The binder, a nanobody, covers several strands and an adjoining helix of a DUF1292 domain-containing protein from Paenibacillaceae. All structures and binding outcomes described here are computed, not measured.

Target sequence: MEIVILEAQMSRDADGYVGTVRFEAKGHSQPYELTLHSKSGEDWGYSLLFYGKSGVESEIMAVEERLEEDDELFDKLVGAALESMNPEPS

Starting nanobody: QVQLQESGGGLVQPGSSLRLSCAASGFTFDDYYMHWVRQAPGKGPEWVSIISGDDSTTNYATSVKGRFSISRDNPSKTLYLQMNSLRPEDSAVYYCARNRGPSGRGSLFIFTPAYRGQGTQVTVSS

Modelled complex:
């Protein structure tokens, strides 16, 4: 399954990180949106949604299973979101 | 068989508060992370909030942080969303949703009909 990142963003506040990655899976009917969240930036949870409108359930279940099984892919998506974050003055 | 039923939506003015409820059955409620997701007409679904099975961990979308509060009552198998300072852009159908797998797996969530209710409409209009 080939993943193509379309957009990525991340923000941070006192409660931690919340970010969004929009991507396509080659051969699938619709793009996806992955919402990422973490308190520390080290342990990440995610919520996987169809982007734009509802799509094919078997396709999004396959994407979720791939994200669960493939740490390198998941880390790539998290990394894209972190790299997109506009640095705050520190 | 997973069943989730949202209630508590309505038509309110900007600045108002609403409390949404979600009654759960057909699974061991305490074992699962729960979410709220909303969808406005003609838009894709938007993740709103998450809460862990023991309610020790919560998080919120940036657009609602500070205004919305997720909670749960495990004895009654009920999920809640307290919505304060409502704005017109909060208008949507709100769905409660369950993680695909039990709580030991982090936020393994897919927004599909198998793991969500029918939704409750919230309309914020001036």
């Amino acid at each position: 399954m080939e993943i193509v990142i379309l957009e990525a963003q991340m923000s941070r506040d006192a409660d931690g990180y919340v970010g969004t990655v929009r991507f396509e899976a080659k051969g699938h009917s619709q793009p996806y949106e992955l919402t990422l969240h973490s308190k520390s930036g080290e342990d990440w949870g995610y919520s996987l949604l169809f982007y734009g409108k509802s799509g094919v359930e078997s396709e999004i279940m396959a994407v979720e299973e791939r994200l669960e099984e493939d740490d390198e892919l998941f880390d790539k998506l998290v990394g894209a979101a972190l790299e997109s974050m506009n640095p705050e003055p520190s | 068989q997973v069943q989730l039923q949202e209630s508590g939506g309505g038509l309110v003015q900007p600045g108002s508060s609403l409390r949404l409820s979600c009654a759960a059955s057909g699974f061991t409620f305490d074992d699962y992370y729960m979410h709220w997701v909303r969808q406005a007409p003609g838009k894709g679904p938007e993740w709103v909030s998450i809460i862990s099975g023991d309610d020790s961990t919560t998080n919120y979308a940036t657009s609602v942080k500070g205004r919305f509060s997720i909670s749960r009552d495990n004895p009654s198998k009920t999920l809640y969303l307290q919505m304060n300072s409502l704005r017109p852009e909060d208008s949507a159908v709100y769905y409660c949703a369950r993680n695909r797998g039990p709580s030991g797996r982090g936020s393994l969530f897919i927004f599909t009909p198998a793991y969500r209710g029918q939704g409750t409409q919230v309309t914020v209009s001036s």

Numbering is sequential along each chain, without an antibody scheme. Initially, the binder's framework and CDR2 rest on target strand residues T35, H37, S47 and L49, while CDR3 pairs with the backbone of target L48 and meets the helix from E57 to E68. Each step modifies the current lead, beginning with this design.

The first replacement, L108I, alters a CDR3 leucine lying against target Y46, E64 and E68. Predicted binding afterwards is about the same. Isoleucine keeps these neighbors and adds L67, apparently filling much the same role. The current lead is unchanged.

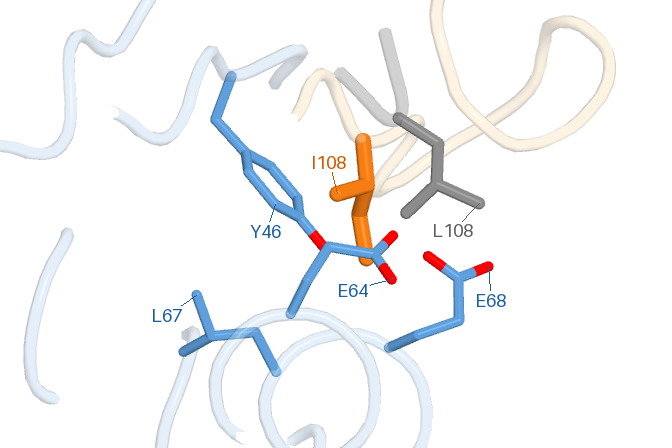
L108I, with the old side chain gray, the new one orange, and target Y46, E64, L67 and E68 blue. Only one of the repeated predictions is pictured each time, with dashes for its possible hydrogen bonds; the discussion ignores those that don't recur across predictions.

I110L changes a CDR3 residue that rests on target I60, M61 and E64. Scoring suggests essentially unchanged binding, and I110 stays. Leucine only grazes these residues, so close packing here seems to contribute little in this pose.

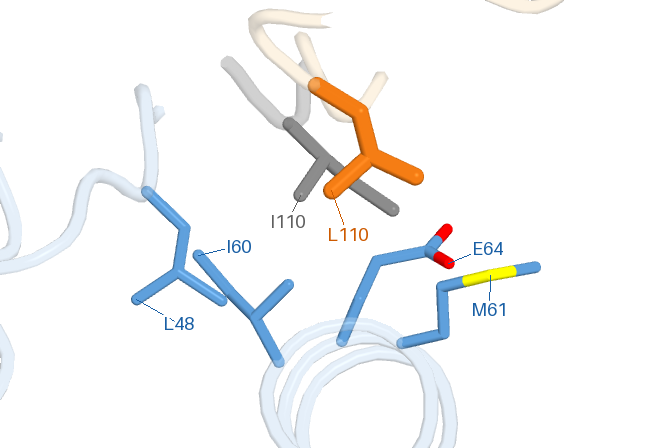
I110L beside target L48, I60, M61 and E64.

S107G removes the side chain of a CDR3 serine that brushes target Y46. This produces little change in modelled binding and is not kept. Glycine is similarly marginal near target Y46 and E68, suggesting that the hydroxyl is dispensable.

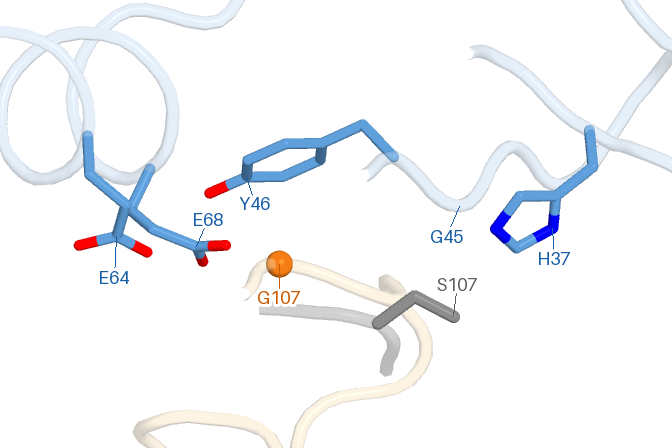
S107G near target Y46, E64 and E68.

S107V and L108D together replace that serine and the leucine on target Y46, E64 and E68. Predicted binding is about the same, and neither is retained. Valine contacts target G45 and pairs with the Y46 backbone, while aspartate keeps Y46 but approaches the two glutamates. Charge repulsion may offset the added hydrogen bonding.

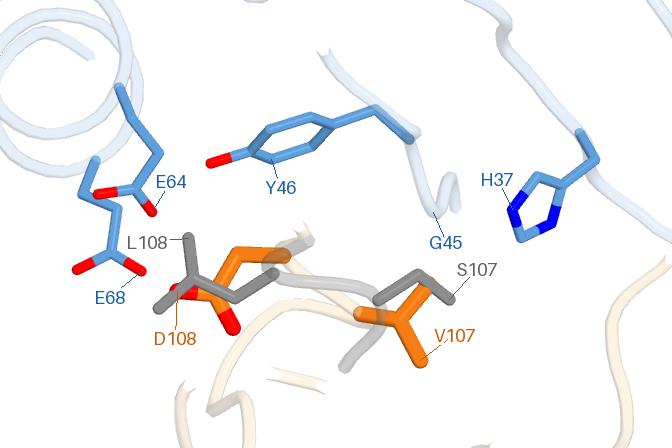
S107V and L108D with target G45, Y46, E64 and E68.

S107Q puts a longer polar residue at the serine's glancing contact with target Y46. Scoring suggests no real change, so it is set aside. Glutamine lies against target G45, apparently to little benefit.

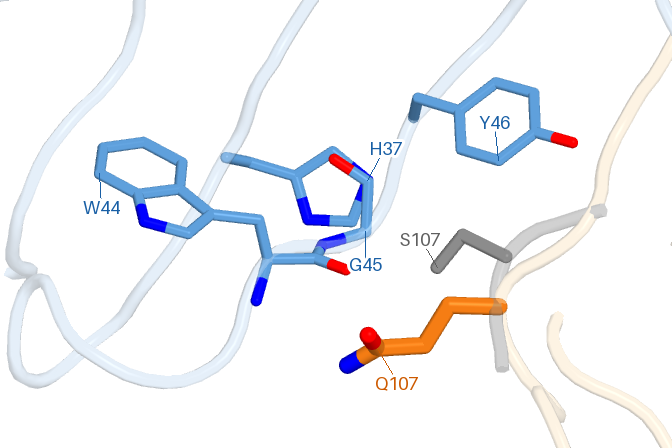
S107Q near target W44, G45 and Y46.

D55G alters a CDR2 residue with no stable target contact, and the accompanying F109L alters a CDR3 residue that covers target S47 and pairs with the L48 backbone. The result is much the same predicted binding, and neither carries forward. Glycine stays uninvolved and leucine preserves both contacts, so the ring seems unnecessary here.

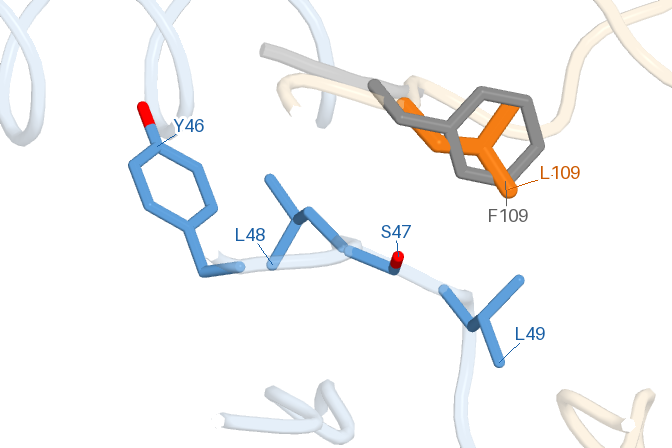
F109L beside target Y46, S47, L48 and L49.

R100P and S107Y replace the CDR3 arginine salt-bridged to target E64 and the serine skimming Y46. Computed binding is about the same, leaving the current lead in place. In a shifted pose, tyrosine meets target E64 while proline has no lasting partner, so a gain and a loss may cancel.

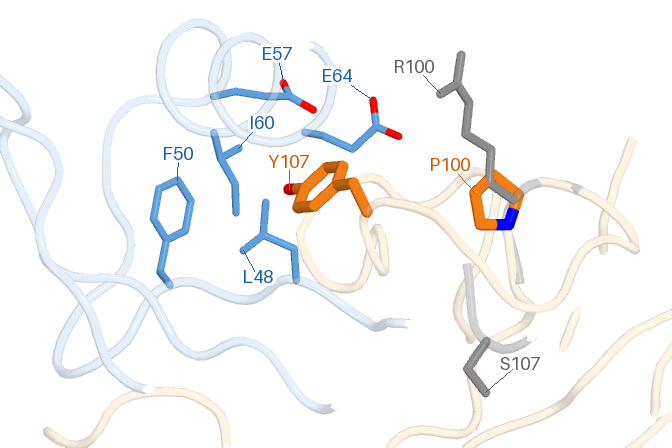
R100P and S107Y near target E57, I60 and E64, with the old binder superposed on the new pose.

S107Y alone replaces the same lightly engaged serine. Scoring suggests better binding, and this becomes the current lead. The binder shifts, laying the tyrosine along target E57, I60, M61 and E64, with a backbone hydrogen bond to E64, and binder R105 forms a salt bridge with target E68. The broad ring probably helps by covering the helix's nonpolar patch. Comparison with the preceding step implies that R100P cancels this benefit.

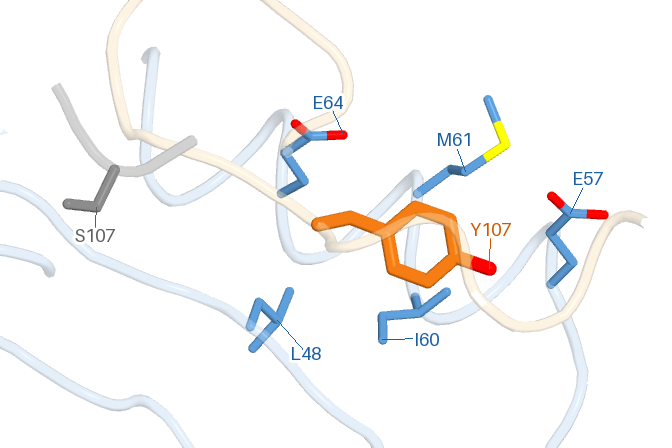
S107Y with target E57, I60, M61 and E64, the old binder superposed on the new pose.

R100H and R105L replace CDR3 arginines that pair with target E64 and E68, respectively, the latter arginine also resting on Y46. Together they produce weaker predicted binding and are dropped. The pose moves, histidine makes no persistent contact, and leucine meets target D43. Lost charge pairing with the acidic helix is a likely cause, though neither replacement is isolated.

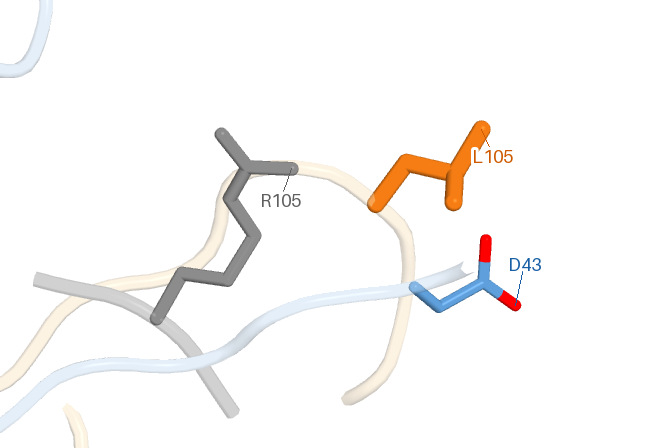
R105L near target D43, with the old binder superposed on the new pose.

R100P and G106L change the arginine on target E64 and a CDR3 glycine whose backbone pairs with target Y46 and L48. Predicted binding is weaker, and the current lead stands. Proline disengages, leucine lies on target Y46 and E68, and the shifted loop loses the glycine's pairing and its salt bridges to E64 and E68. Either replacement could restrict the loop's shape.

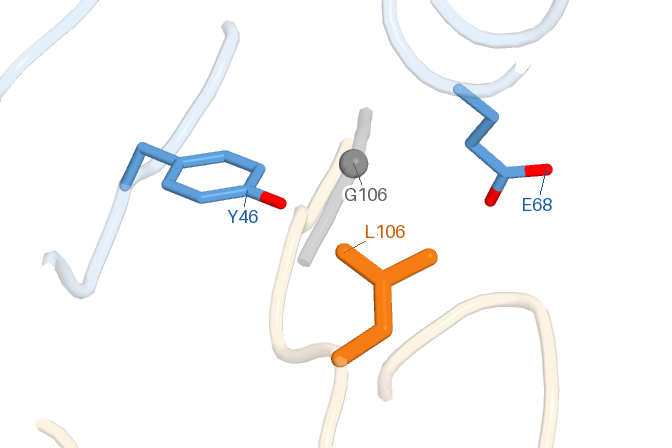
G106L near target Y46 and E68, with the old binder superposed on the new pose.

I110T changes an isoleucine that now has no stable target contact. Scoring suggests about equal binding, and it is not adopted. Threonine touches target L48 and I60 and hydrogen-bonds to E64, but the shifted binder loses its salt bridge to E68 and a backbone bond to Y46, plausibly an even trade.

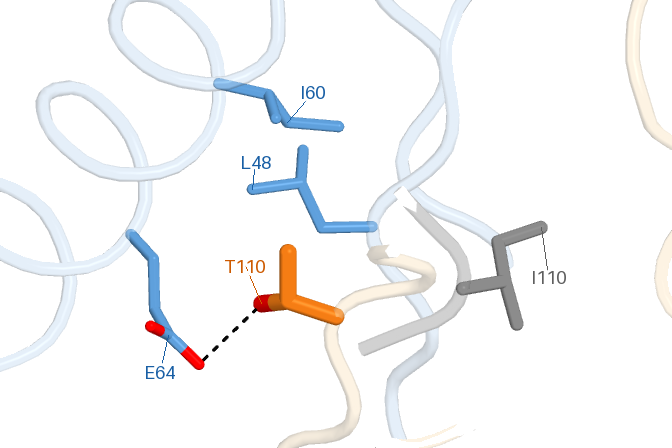
I110T with target L48, I60 and E64, the old binder superposed on the new pose.

N59Y replaces a CDR2 asparagine that touches target V18 and hydrogen-bonds to the Y17 backbone. It produces tighter predicted binding and joins the current lead. Tyrosine spans target V18, H37, S38 and K39 and bonds to the K39 backbone, while a shift in pose pairs binder K65 with target D15. The larger side chain probably covers the strands better while still offering a polar group.

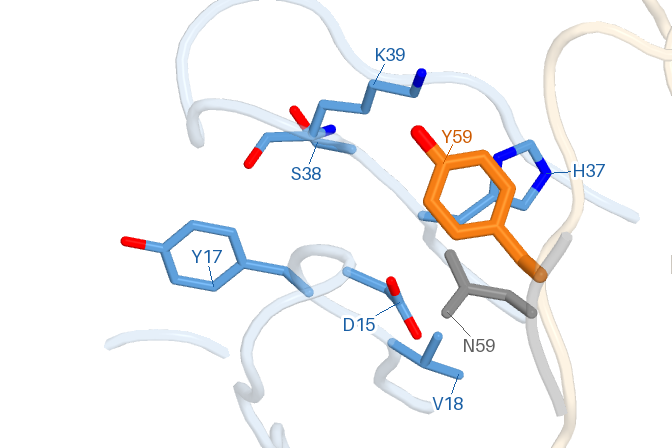
N59Y among target Y17, V18, H37, S38 and K39.

H35Q and F109N alter a CDR1 histidine hydrogen-bonded to target S47 and the phenylalanine that covers S47 and L49 and pairs with L48. Predicted binding is stronger, and both carry forward. Glutamine keeps the bond to target S47, while asparagine meets F50 and bonds to E57. In the shifted pose, binder G106 pairs with target Y46 and L48. A better seating of CDR3 may explain the gain, which cannot be assigned to either replacement alone.

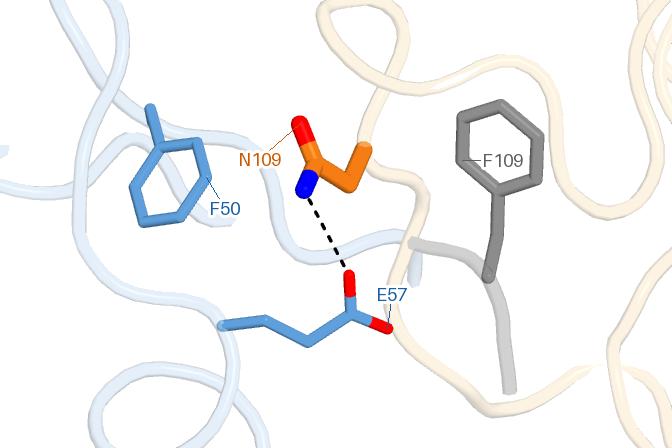
F109N near target F50 and E57, with the old binder superposed on the new pose.

Y59N and N109F replace the tyrosine on target V18 and H37 to K39, and the asparagine at target F50 and E57. Scoring suggests far poorer binding, and both are discarded. Binder N59 returns to target Y17 and V18, while F109 covers target S47 and takes over backbone pairing with Y46 and L48. Reduced strand coverage, the rearranged loop, or both may be responsible.

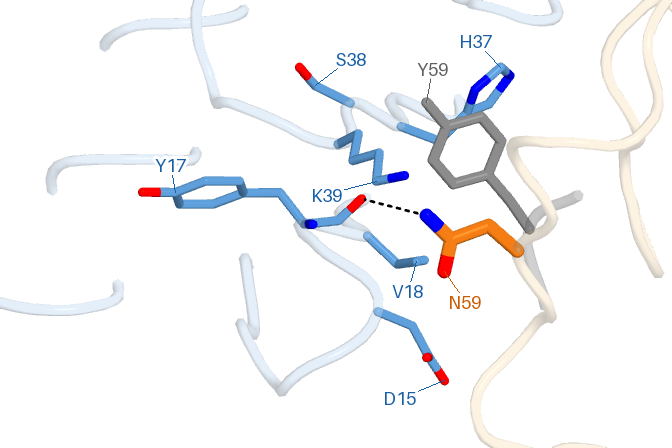
Y59N among target Y17, V18, H37, S38 and K39.

Y59N alone replaces the same strand-covering tyrosine. It produces far weaker predicted binding, so Y59 stays. Asparagine touches target V18 and H37 but not S38 or K39, and salt bridges to target D15 and E68 disappear. The tyrosine's reach therefore appears important in itself.

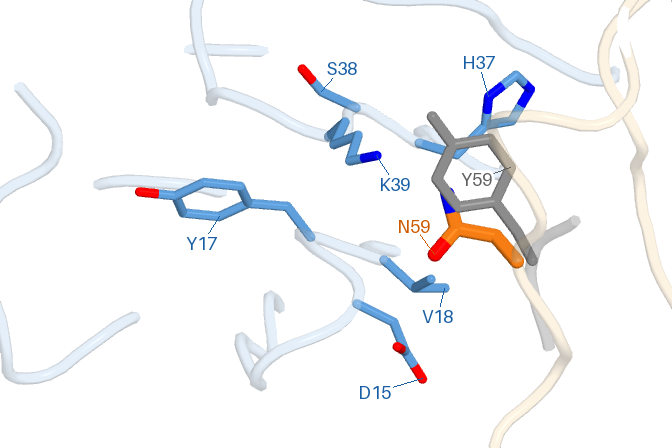
Y59N with target D15, V18, H37, S38 and K39.

I110T is now applied to the current lead, whose isoleucine again lacks a steady partner. Predicted binding is stronger, and the replacement is kept. Threonine nestles among target L48, I60, M61 and E64 and hydrogen-bonds to E64, while the repositioned framework gains contacts with target L49, F50 and S54. Given its earlier neutral result, this small polar residue probably depends on the intervening replacements for its benefit.

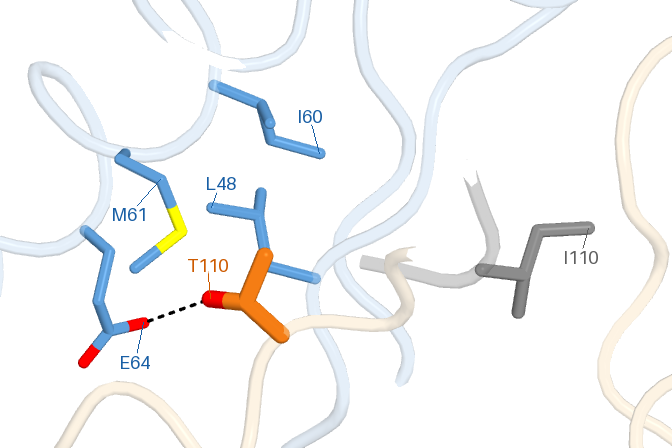
I110T with target L48, I60, M61 and E64, the old binder superposed on the new pose.

Q35T shortens the binder residue that hydrogen-bonds to target S47. Scoring suggests far poorer binding, and Q35 remains. Threonine scarcely reaches that serine, and binder N99 loses its bonds to target S47 and the Y46 backbone. A longer polar side chain seems to support this network.

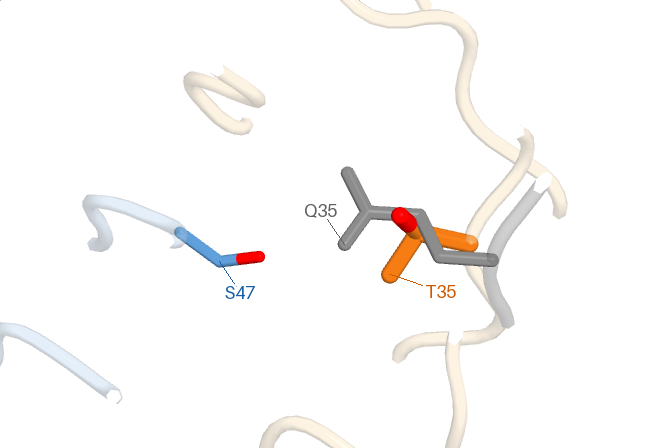
Q35T beside target S47.

G106H adds a side chain where the binder backbone hydrogen-bonds to target Y46, E64 and E68. It produces weaker modelled binding and is rejected. Histidine finds no stable contact, and binder P102 leaves target D43 and G45. Glycine's small size and flexibility probably let the loop sit close.

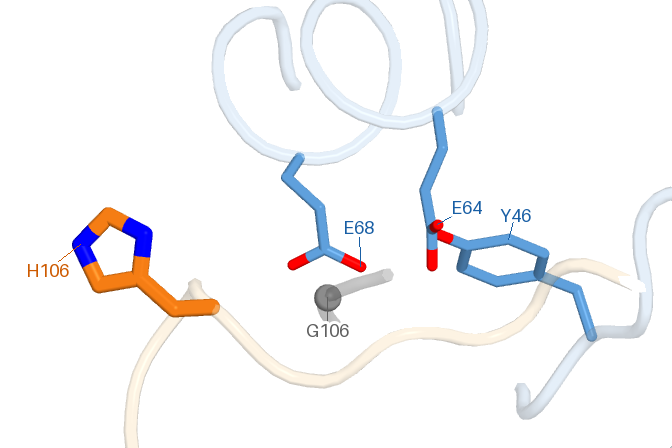
G106H near target Y46, E64 and E68.

N109L replaces an asparagine that now lies on target Y46 and pairs with the L48 backbone. Predicted binding is far weaker, and N109 is retained. Leucine keeps the pairing but leaves target Y46, and binder N99 loses its bonds to target Y46 and S47 as the pose shifts. Since the starting design tolerates leucine here, the preference for asparagine seems specific to the rearranged interface.

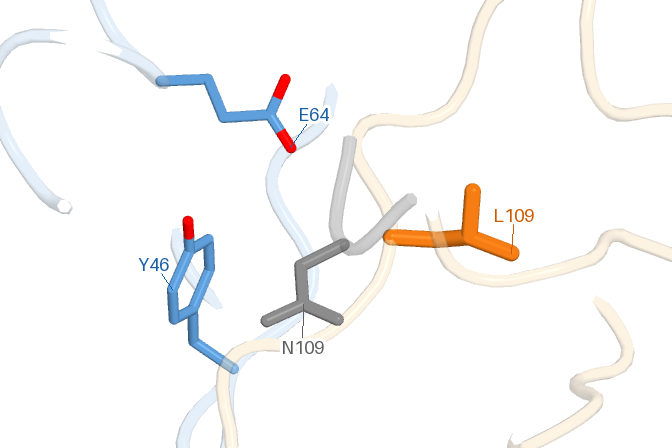
N109L near target Y46 and E64, with the old binder superposed on the new pose.

The best design overall carries H35Q, N59Y, S107Y, F109N and I110T. It is predicted to bind far better than the starting nanobody, with a confidently modelled interface.

Final sequence: QVQLQESGGGLVQPGSSLRLSCAASGFTFDDYYMQWVRQAPGKGPEWVSIISGDDSTTYYATSVKGRFSISRDNPSKTLYLQMNSLRPEDSAVYYCARNRGPSGRGYLNTFTPAYRGQGTQVTVSS

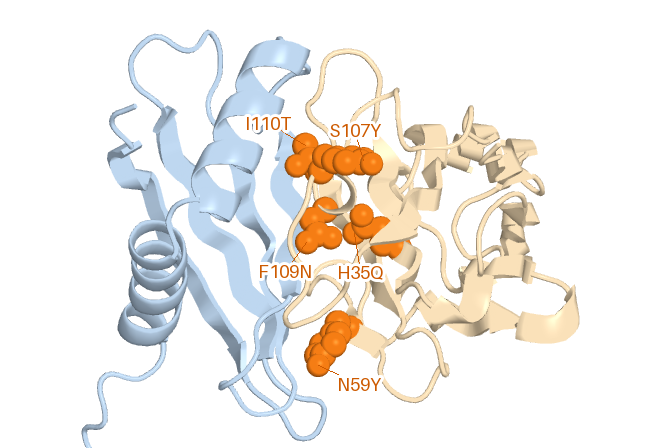
The final complex, with the target pale blue, the binder pale orange, and side chains that differ from the start as orange spheres.

For this target, the predictions favor tyrosines at binder positions 59, over the strands around target V18 and H37, and 107, against the helix at M61. Between them they favor polar binder residues: Q35 and N99 bonding to target S47, N109 beside target Y46 and, in that setting, T110 bonding to target E64. Glycine suits binder position 106, while binder K65 and R105 complement target D13, D15 and D71, and the framework covers target L49. The predictions disfavor shortening binder residue 35 or 59, adding bulk at 106, placing leucine at 109 in the final loop, and removing the arginines at 100 and 105 together.